# Fitting a minibinder to a PilZ domain-containing protein

This site on a PilZ domain-containing protein from Nitrospirota mixes hydrophobic side chains with charged groups and exposed loop backbone. A binder has to cover the greasy patches without leaving buried polar groups short of partners. Here, variants of a helical, 86-residue minibinder are each compared with the parent sequence, the best design so far. All structures and binding effects are computed rather than measured, and may be mistaken.

Target sequence: MMRPRQSRRFAVQLPAVYAVGNDRHGATILNLSAQGCAVTAERLPAAAAYVSLEVVLLNDMPPVAVELAAVRWVADHRCGLEFIRMAPAMSSRLKAFVDLLESTP

Starting binder: HFNRDELKDWSAEELEQNLRNAQRLYRYHQGTKKRMLEEFKRLFKSGKRDRRELEREYERKLREYRNQFASLRQQMEITQELLREH

Co-folded model of the target and the binder:
């Protein structure tokens, strides 16, 4: 069936942590959509790996958790993540944040 | 480490939306910072918590907001520069 393949991407600078197994690493989200993000970090995950991710979307709220994200590309100091699995509550919080960014004044 | 490379291939329409988003988030955090300051004022006045721990938490929150505002200002400045070049 047809699905939206793309949502609007938003440039951001959001604090994040990704983990591979028990190894946690600090990262910064550089752009974000409902389906994925690009990140920079001092240590990047391997291409084709799977990670978990926690992102601080808003300073007054707890981080949003992505239970499973796929590393789709790695280049220099950046990598692209696709969100594969999120709890419904976390997905709703991400959508609310994206809706905040899409709102016209 | 946000920089021009992240946005250099974006259209003018995308850059304009990015600027509006950064401005909106800036205003949002101005509001939540105000509420946070009022909450800490009440906590300090109450005297219920260890004062050193409360001061550390307050300073941490102030840094978080300062960092967020600095990031949003940088994003707006870079976006405006790119729009001028379009």
């Amino acid at each position: 069936m047809m699905r939206p393949r793309q949502s609007r991407r938003f440039a951001v600078q959001l604090p994040a942590v990704y983990a591979v197994g028990n190894d946690r690493h600090g990262a910064t989200i550089l752009n974000l959509s409902a389906q994925g993000c690009a990140v920079t970090a001092e240590r990047l995950p391997a291409a084709a790996a799977y990670v978990s991710l926690e992102v601080v979307l808003l300073n007054d709220m707890p981080p949003v958790a992505v239970e499973l994200a796929a590393v789709r590309w790695v280049a220099d100091h950046r990598c692209g993540l696709e969100f594969i699995r999120m709890a419904p509550a976390m997905s709703s919080r991400l959508k609310a944040f994206v809706d905040l960014l899409e709102s016209t004044p | 480490h946000f920089n021009r490379d992240e946005l250099k291939d974006w259209s003018a329409e995308e850059l304009e939306q990015n600027l509006r988003n950064a401005q909106r988030l800036y205003r949002y955090h101005q509001g939540t910072k105000k509420r946070m300051l009022e909450e800490f004022k009440r906590l300090f006045k109450s005297g219920k918590r260890d004062r050193r721990e409360l001061e550390r938490e307050y300073e941490r929150k102030l840094r978080e907001y300062r960092n967020q505002f600095a990031s949003l200002r940088q994003q707006m400045e870079i976006t405006q520069e790119l729009l001028r070049e379009h």

## F2Y and D5M

Problem: What do F2Y and D5M do in the binder's first helix?

Solution: Predicted binding stays about level, so the parent sequence stands. Phe2 rests against target Ala11 and Gln13, whereas tyrosine only grazes Gln13 and Leu30. Either residue at position 5 scarcely reaches target Arg78.

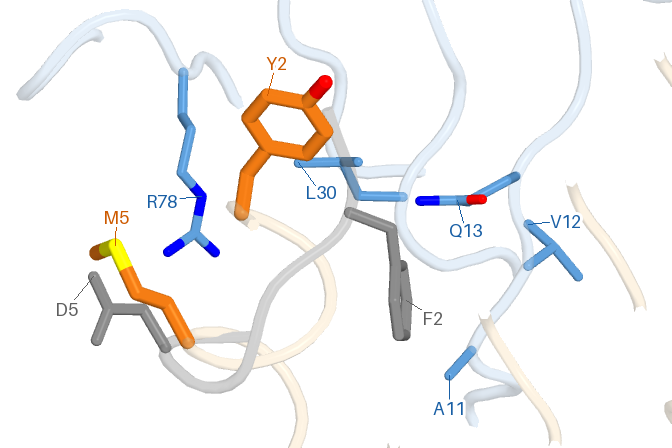
F2Y and D5M near target Ala11, Gln13, Leu30 and Arg78, with old side chains gray, new ones orange and target residues blue. In every panel, a dashed line is a polar contact in that particular model; the description keeps to bonds found in a majority of the models.

## L7F and R20V

Problem: How do L7F in helix 1 and R20V in helix 2 fare?

Solution: They make little predicted difference and are dropped. Phe7 settles against target Ala11 and Val20 reaches target Pro105, but extra contact brings no clear advantage.

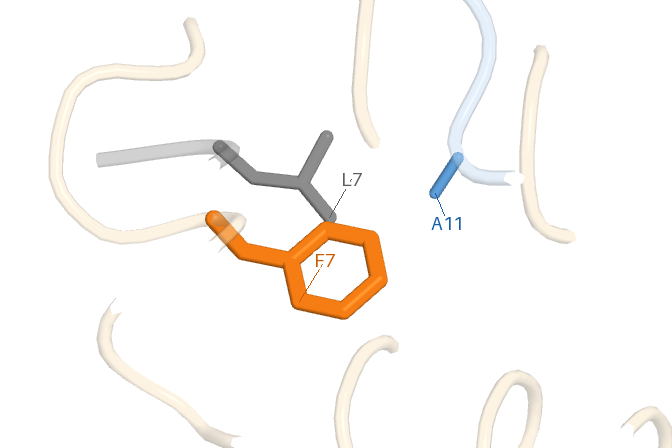
L7F beside target Ala11.

## N21R

Problem: Does helix 2 suit the positive charge of N21R?

Solution: The mutation is predicted to diminish binding and is set aside. Asn21 lies against target Leu101, while the arginine cannot be placed reliably, leaving the cause unclear.

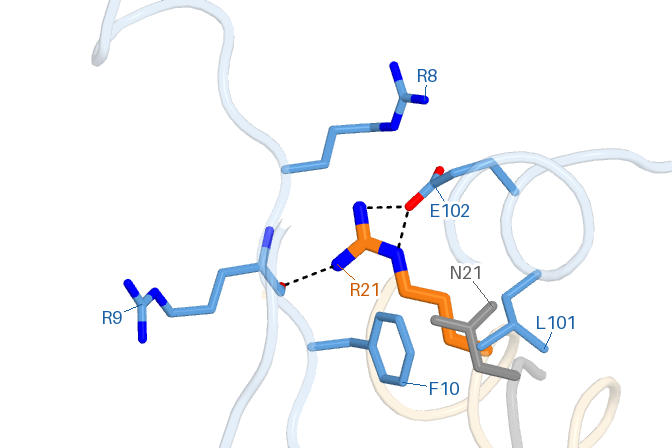
N21R near target Arg8, Phe10 and Leu101.

## Q68T

Problem: What happens when Q68T shortens a side chain in helix 3?

Solution: It is predicted to boost binding greatly and joins the parent sequence. Both residues touch target Asn59, but threonine adds a hydrogen bond, probably because its hydroxyl sits at a suitable distance from that amide.

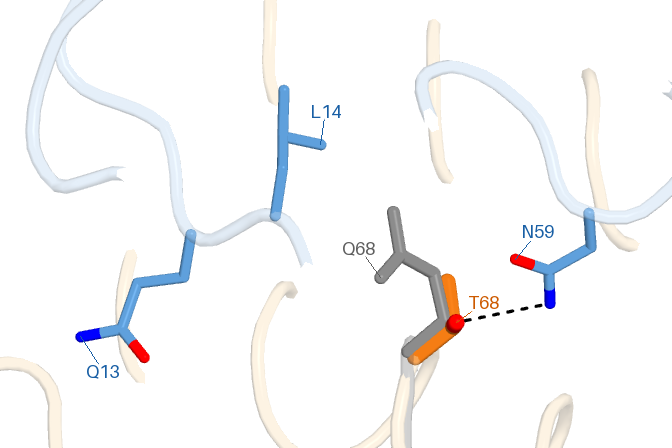
Q68T near target Gln13 and Asn59.

## Y65F

Problem: What follows when Y65F removes a hydroxyl from helix 3?

Solution: Predicted binding diminishes, so Tyr65 stays. Both rings lean on target Asn59, and the contacts do not explain the difference.

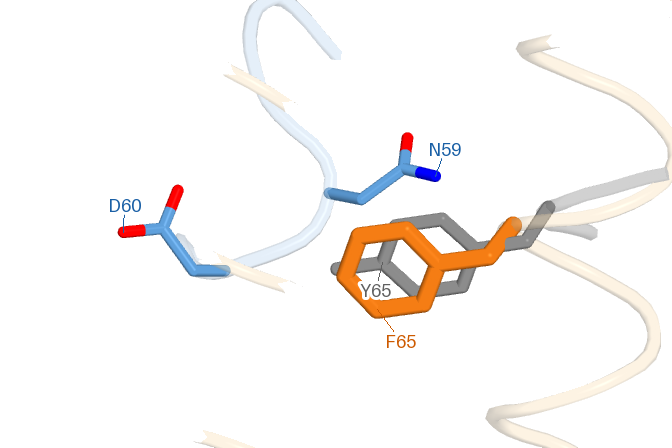
Y65F beside target Asn59 and Asp60.

## N3Y

Problem: How does helix 1 take the aromatic ring of N3Y?

Solution: A large boost in binding is predicted, and Tyr3 is carried forward. Asn3 only brushes target Gln13 and Arg78, whereas tyrosine lies across target Ala11, Val12 and Gln13, plausibly burying more of that loop. The binder also shifts, bringing its Phe2 to target His77 and its Glu6 to target Asn31.

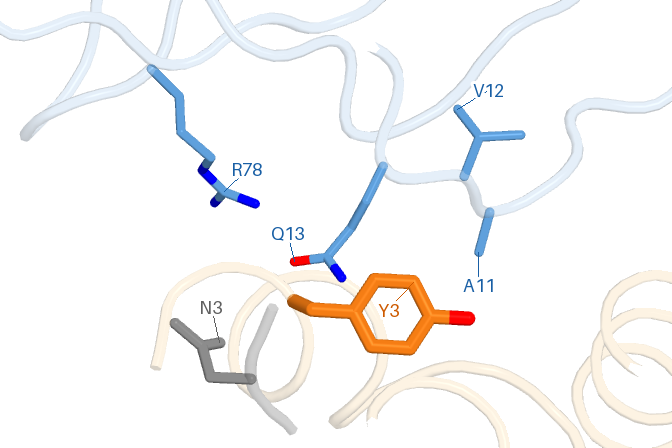
N3Y with target Ala11, Val12, Gln13 and Arg78.

## F2P and N21R

Problem: What comes of pairing F2P with N21R?

Solution: Modelled binding hardly moves, and neither is kept. Position 2 trades target Thr40 and His77 for Leu30. Arg21 touches target Phe10 and Leu101, but loses asparagine's hydrogen bonds and approaches the like charge of target Arg8.

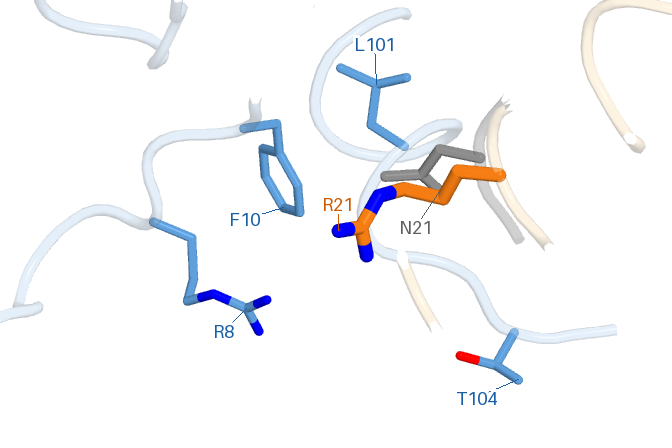
N21R among target Arg8, Phe10, Leu101 and Thr104.

## N21R with Tyr3 and Thr68 present

Problem: What does N21R alone do to this parent sequence?

Solution: It is predicted to diminish binding sharply and is dropped. Asn21 now hydrogen-bonds to target Thr104 and the backbone of target Leu101. Losing those bonds may matter, but arginine's placement is too uncertain to tell.

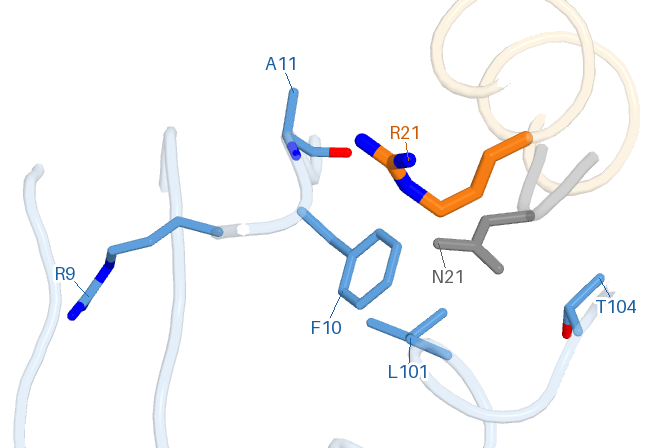
N21R near target Phe10, Leu101 and Thr104.

## Y28F and E64N

Problem: How do Y28F in helix 2 and E64N in helix 3 combine?

Solution: Predicted binding falls steeply, so both are discarded. Phe28 keeps target Leu58 and reaches Leu100, but lacks tyrosine's hydrogen bond to target Asp60. Position 64 retains its backbone bond to target Asn59. The missing hydroxyl is a likely cause, though neither mutation is tested alone.

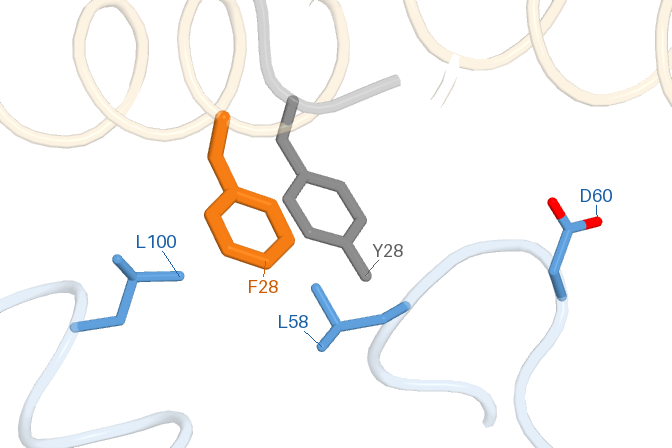
Y28F with target Leu58, Asp60 and Leu100.

## N21Q

Problem: Does the extra methylene of N21Q matter?

Solution: This variant is predicted to diminish binding greatly and is not kept. Glutamine touches target Phe10 and Leu101 without asparagine's bonds to Leu101 and Thr104, perhaps because its amide overshoots. Binder Gln17 also loses its bonds to the target backbone.

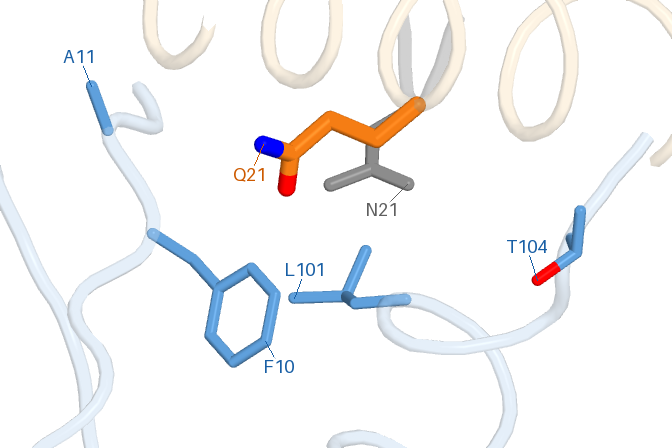
N21Q near target Phe10, Leu101 and Thr104.

## D5W and E6L

Problem: What if D5W and E6L make helix 1 more hydrophobic?

Solution: Computed binding diminishes markedly, and both acids stay. Trp5 gains contact with target Arg78. Leu6 still meets target Leu30, but cannot reproduce glutamate's salt bridge to target Arg78 or hydrogen bond to target Asn31. Those losses may outweigh the added packing, although the mutations are not separated.

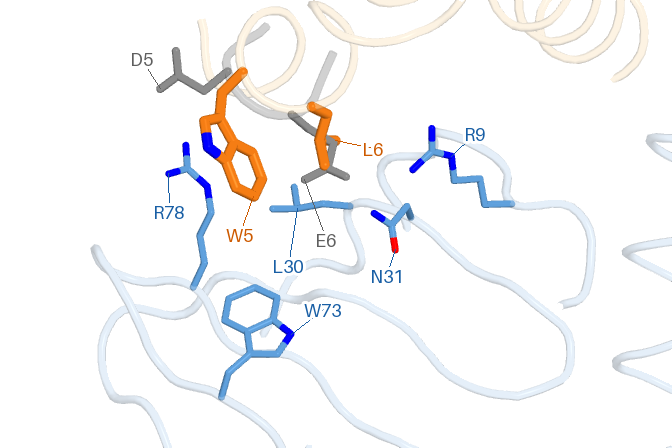
D5W and E6L near target Leu30, Asn31 and Arg78.

## N18V and N21V

Problem: How does helix 2 respond to N18V and N21V?

Solution: The pair is predicted to diminish binding and is left behind. Val18 touches target Ala11 and Val21 meets target Phe10 and Leu101, but both asparagines' hydrogen bonds disappear, possibly leaving target backbone groups unpaired.

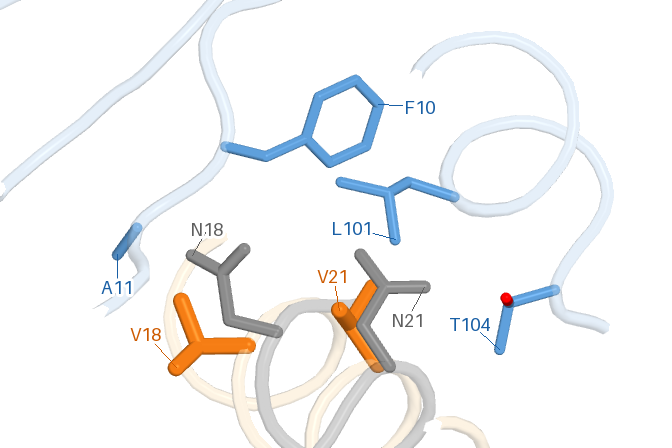
N18V and N21V with target Phe10, Ala11, Leu101 and Thr104.

## N21R and R24L

Problem: What results when N21R comes with R24L, one helical turn away?

Solution: Together they are predicted to boost binding, and both enter the parent sequence. Arg21 lies against target Phe10, Leu101 and Thr104, though still near target Arg8. Leu24 keeps contact with target Leu100, and both positions give up their hydrogen bonds. Removing Arg24 may ease crowding or repulsion around Arg21, but R24L is never tested alone.

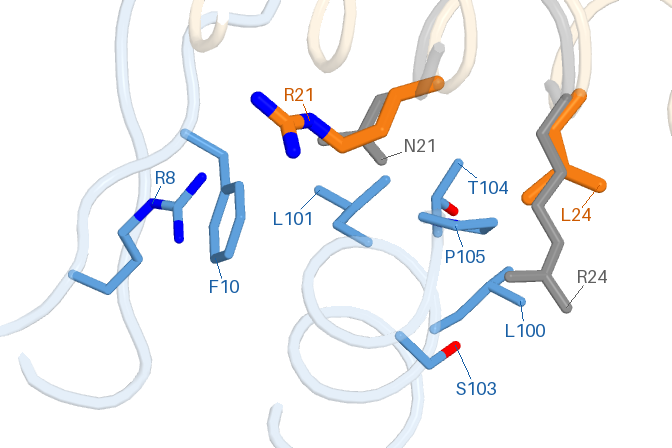
N21R and R24L near target Arg8, Phe10, Leu100, Leu101 and Thor104.

## R20V

Problem: What does R20V do by itself?

Solution: Binding is predicted to hold roughly steady, and Arg20 remains. Arginine rests on target Pro105 and bonds to its backbone, while valine merely skims target Thr104 and Pro105. That terminal contact seems to add little.

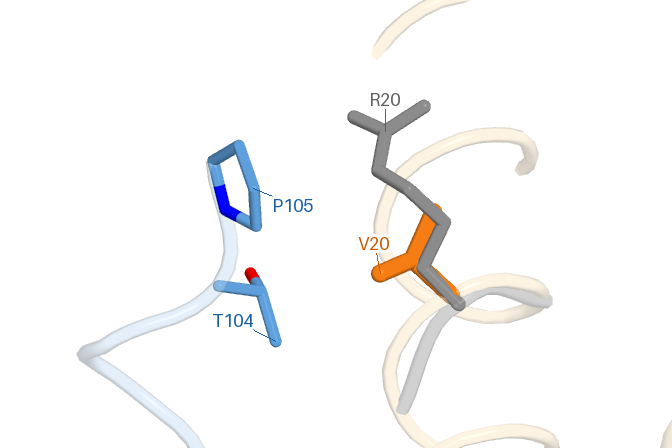
R20V beside target Thr104 and Pro105.

## H29L

Problem: How does H29L, a nonpolar swap in helix 2, fare?

Solution: It is expected to diminish binding severely, so His29 stays. Histidine touches target Leu58 and Asn59 and bonds to the latter's backbone. Leucine's side chain cannot make that bond, though its own position is uncertain.

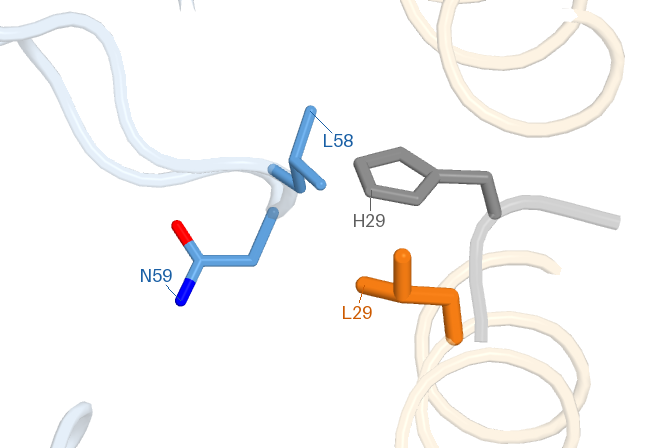
H29L beside target Leu58 and Asn59.

## H29L and T68Y

Problem: What happens when T68Y accompanies H29L?

Solution: Predicted binding is far below that of the parent sequence, which stands. Both replaced residues hydrogen-bond to target Asn59. Neither newcomer can be placed with confidence, and tyrosine's own effect is unknown.

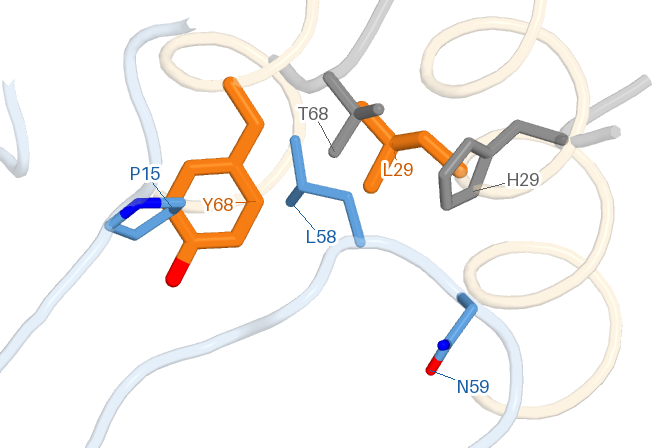
H29L and T68Y near target Pro15, Leu58 and Asn59.

## F2D

Problem: What if F2D exchanges a ring for an acid?

Solution: Little change in binding is predicted, and Phe2 stays. Its ring touches target Leu30, Thr40, His77 and Arg78. Aspartate keeps Leu30 and makes a salt bridge and backbone hydrogen bond with Arg78, perhaps offsetting the lost packing.

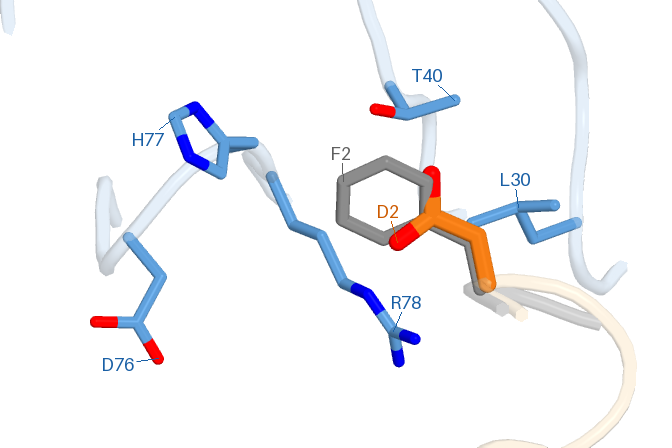
F2D among target Leu30, Thr40, His77 and Arg78.

## F2T

Problem: How does the small, neutral side chain of F2T compare?

Solution: Modelled binding is again about the same, and the mutation is not adopted. Threonine loses much of the ring's packing but touches target Leu30 and makes a backbone hydrogen bond to target Arg78. Neither ring nor charge appears essential here.

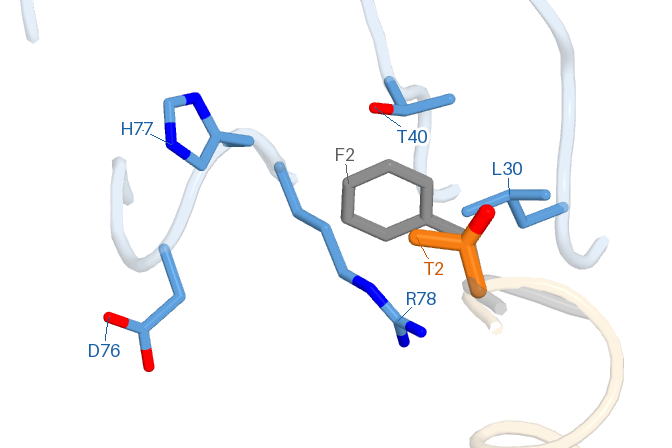
F2T among target Leu30, Thr40, His77 and Arg78.

## What the predictions favor

The best design carries N3Y, N21R, R24L and Q68T, and is predicted to bind far better than the start.

Final binder: HFYRDELKDWSAEELEQNLRRAQLLYRYHQGTKKRMLEEFKRLFKSGKRDRRELEREYERKLREYRNTFASLRQQMEITQELLREH

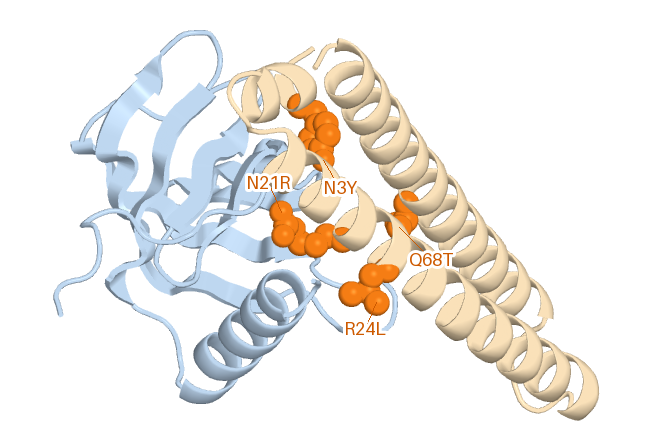
The final complex, with the target pale blue, the binder pale orange and side chains that differ from the start as orange spheres.

The predictions most clearly favor an aromatic binder Tyr3 across target Ala11 to Gln13, and a short, hydrogen-bonding Thr68 beside target Asn59. Around target Leu58 to Asp60, they prefer binder rings with polar groups: Tyr28, His29 and Tyr65. An acidic binder Glu6 appears to suit target Asn31 and Arg78, though the evidence for Glu6 and Tyr28 comes from paired mutations.

Near target Leu100 and Leu101, the favored binder combination is Arg21 with a hydrophobic Leu24, while binder positions 2 and 20 tolerate the alternatives tried. The predictions argue against introducing arginine or glutamine alone at position 21, and against stripping away polar groups that face target Asn59, Asp60 and Arg78.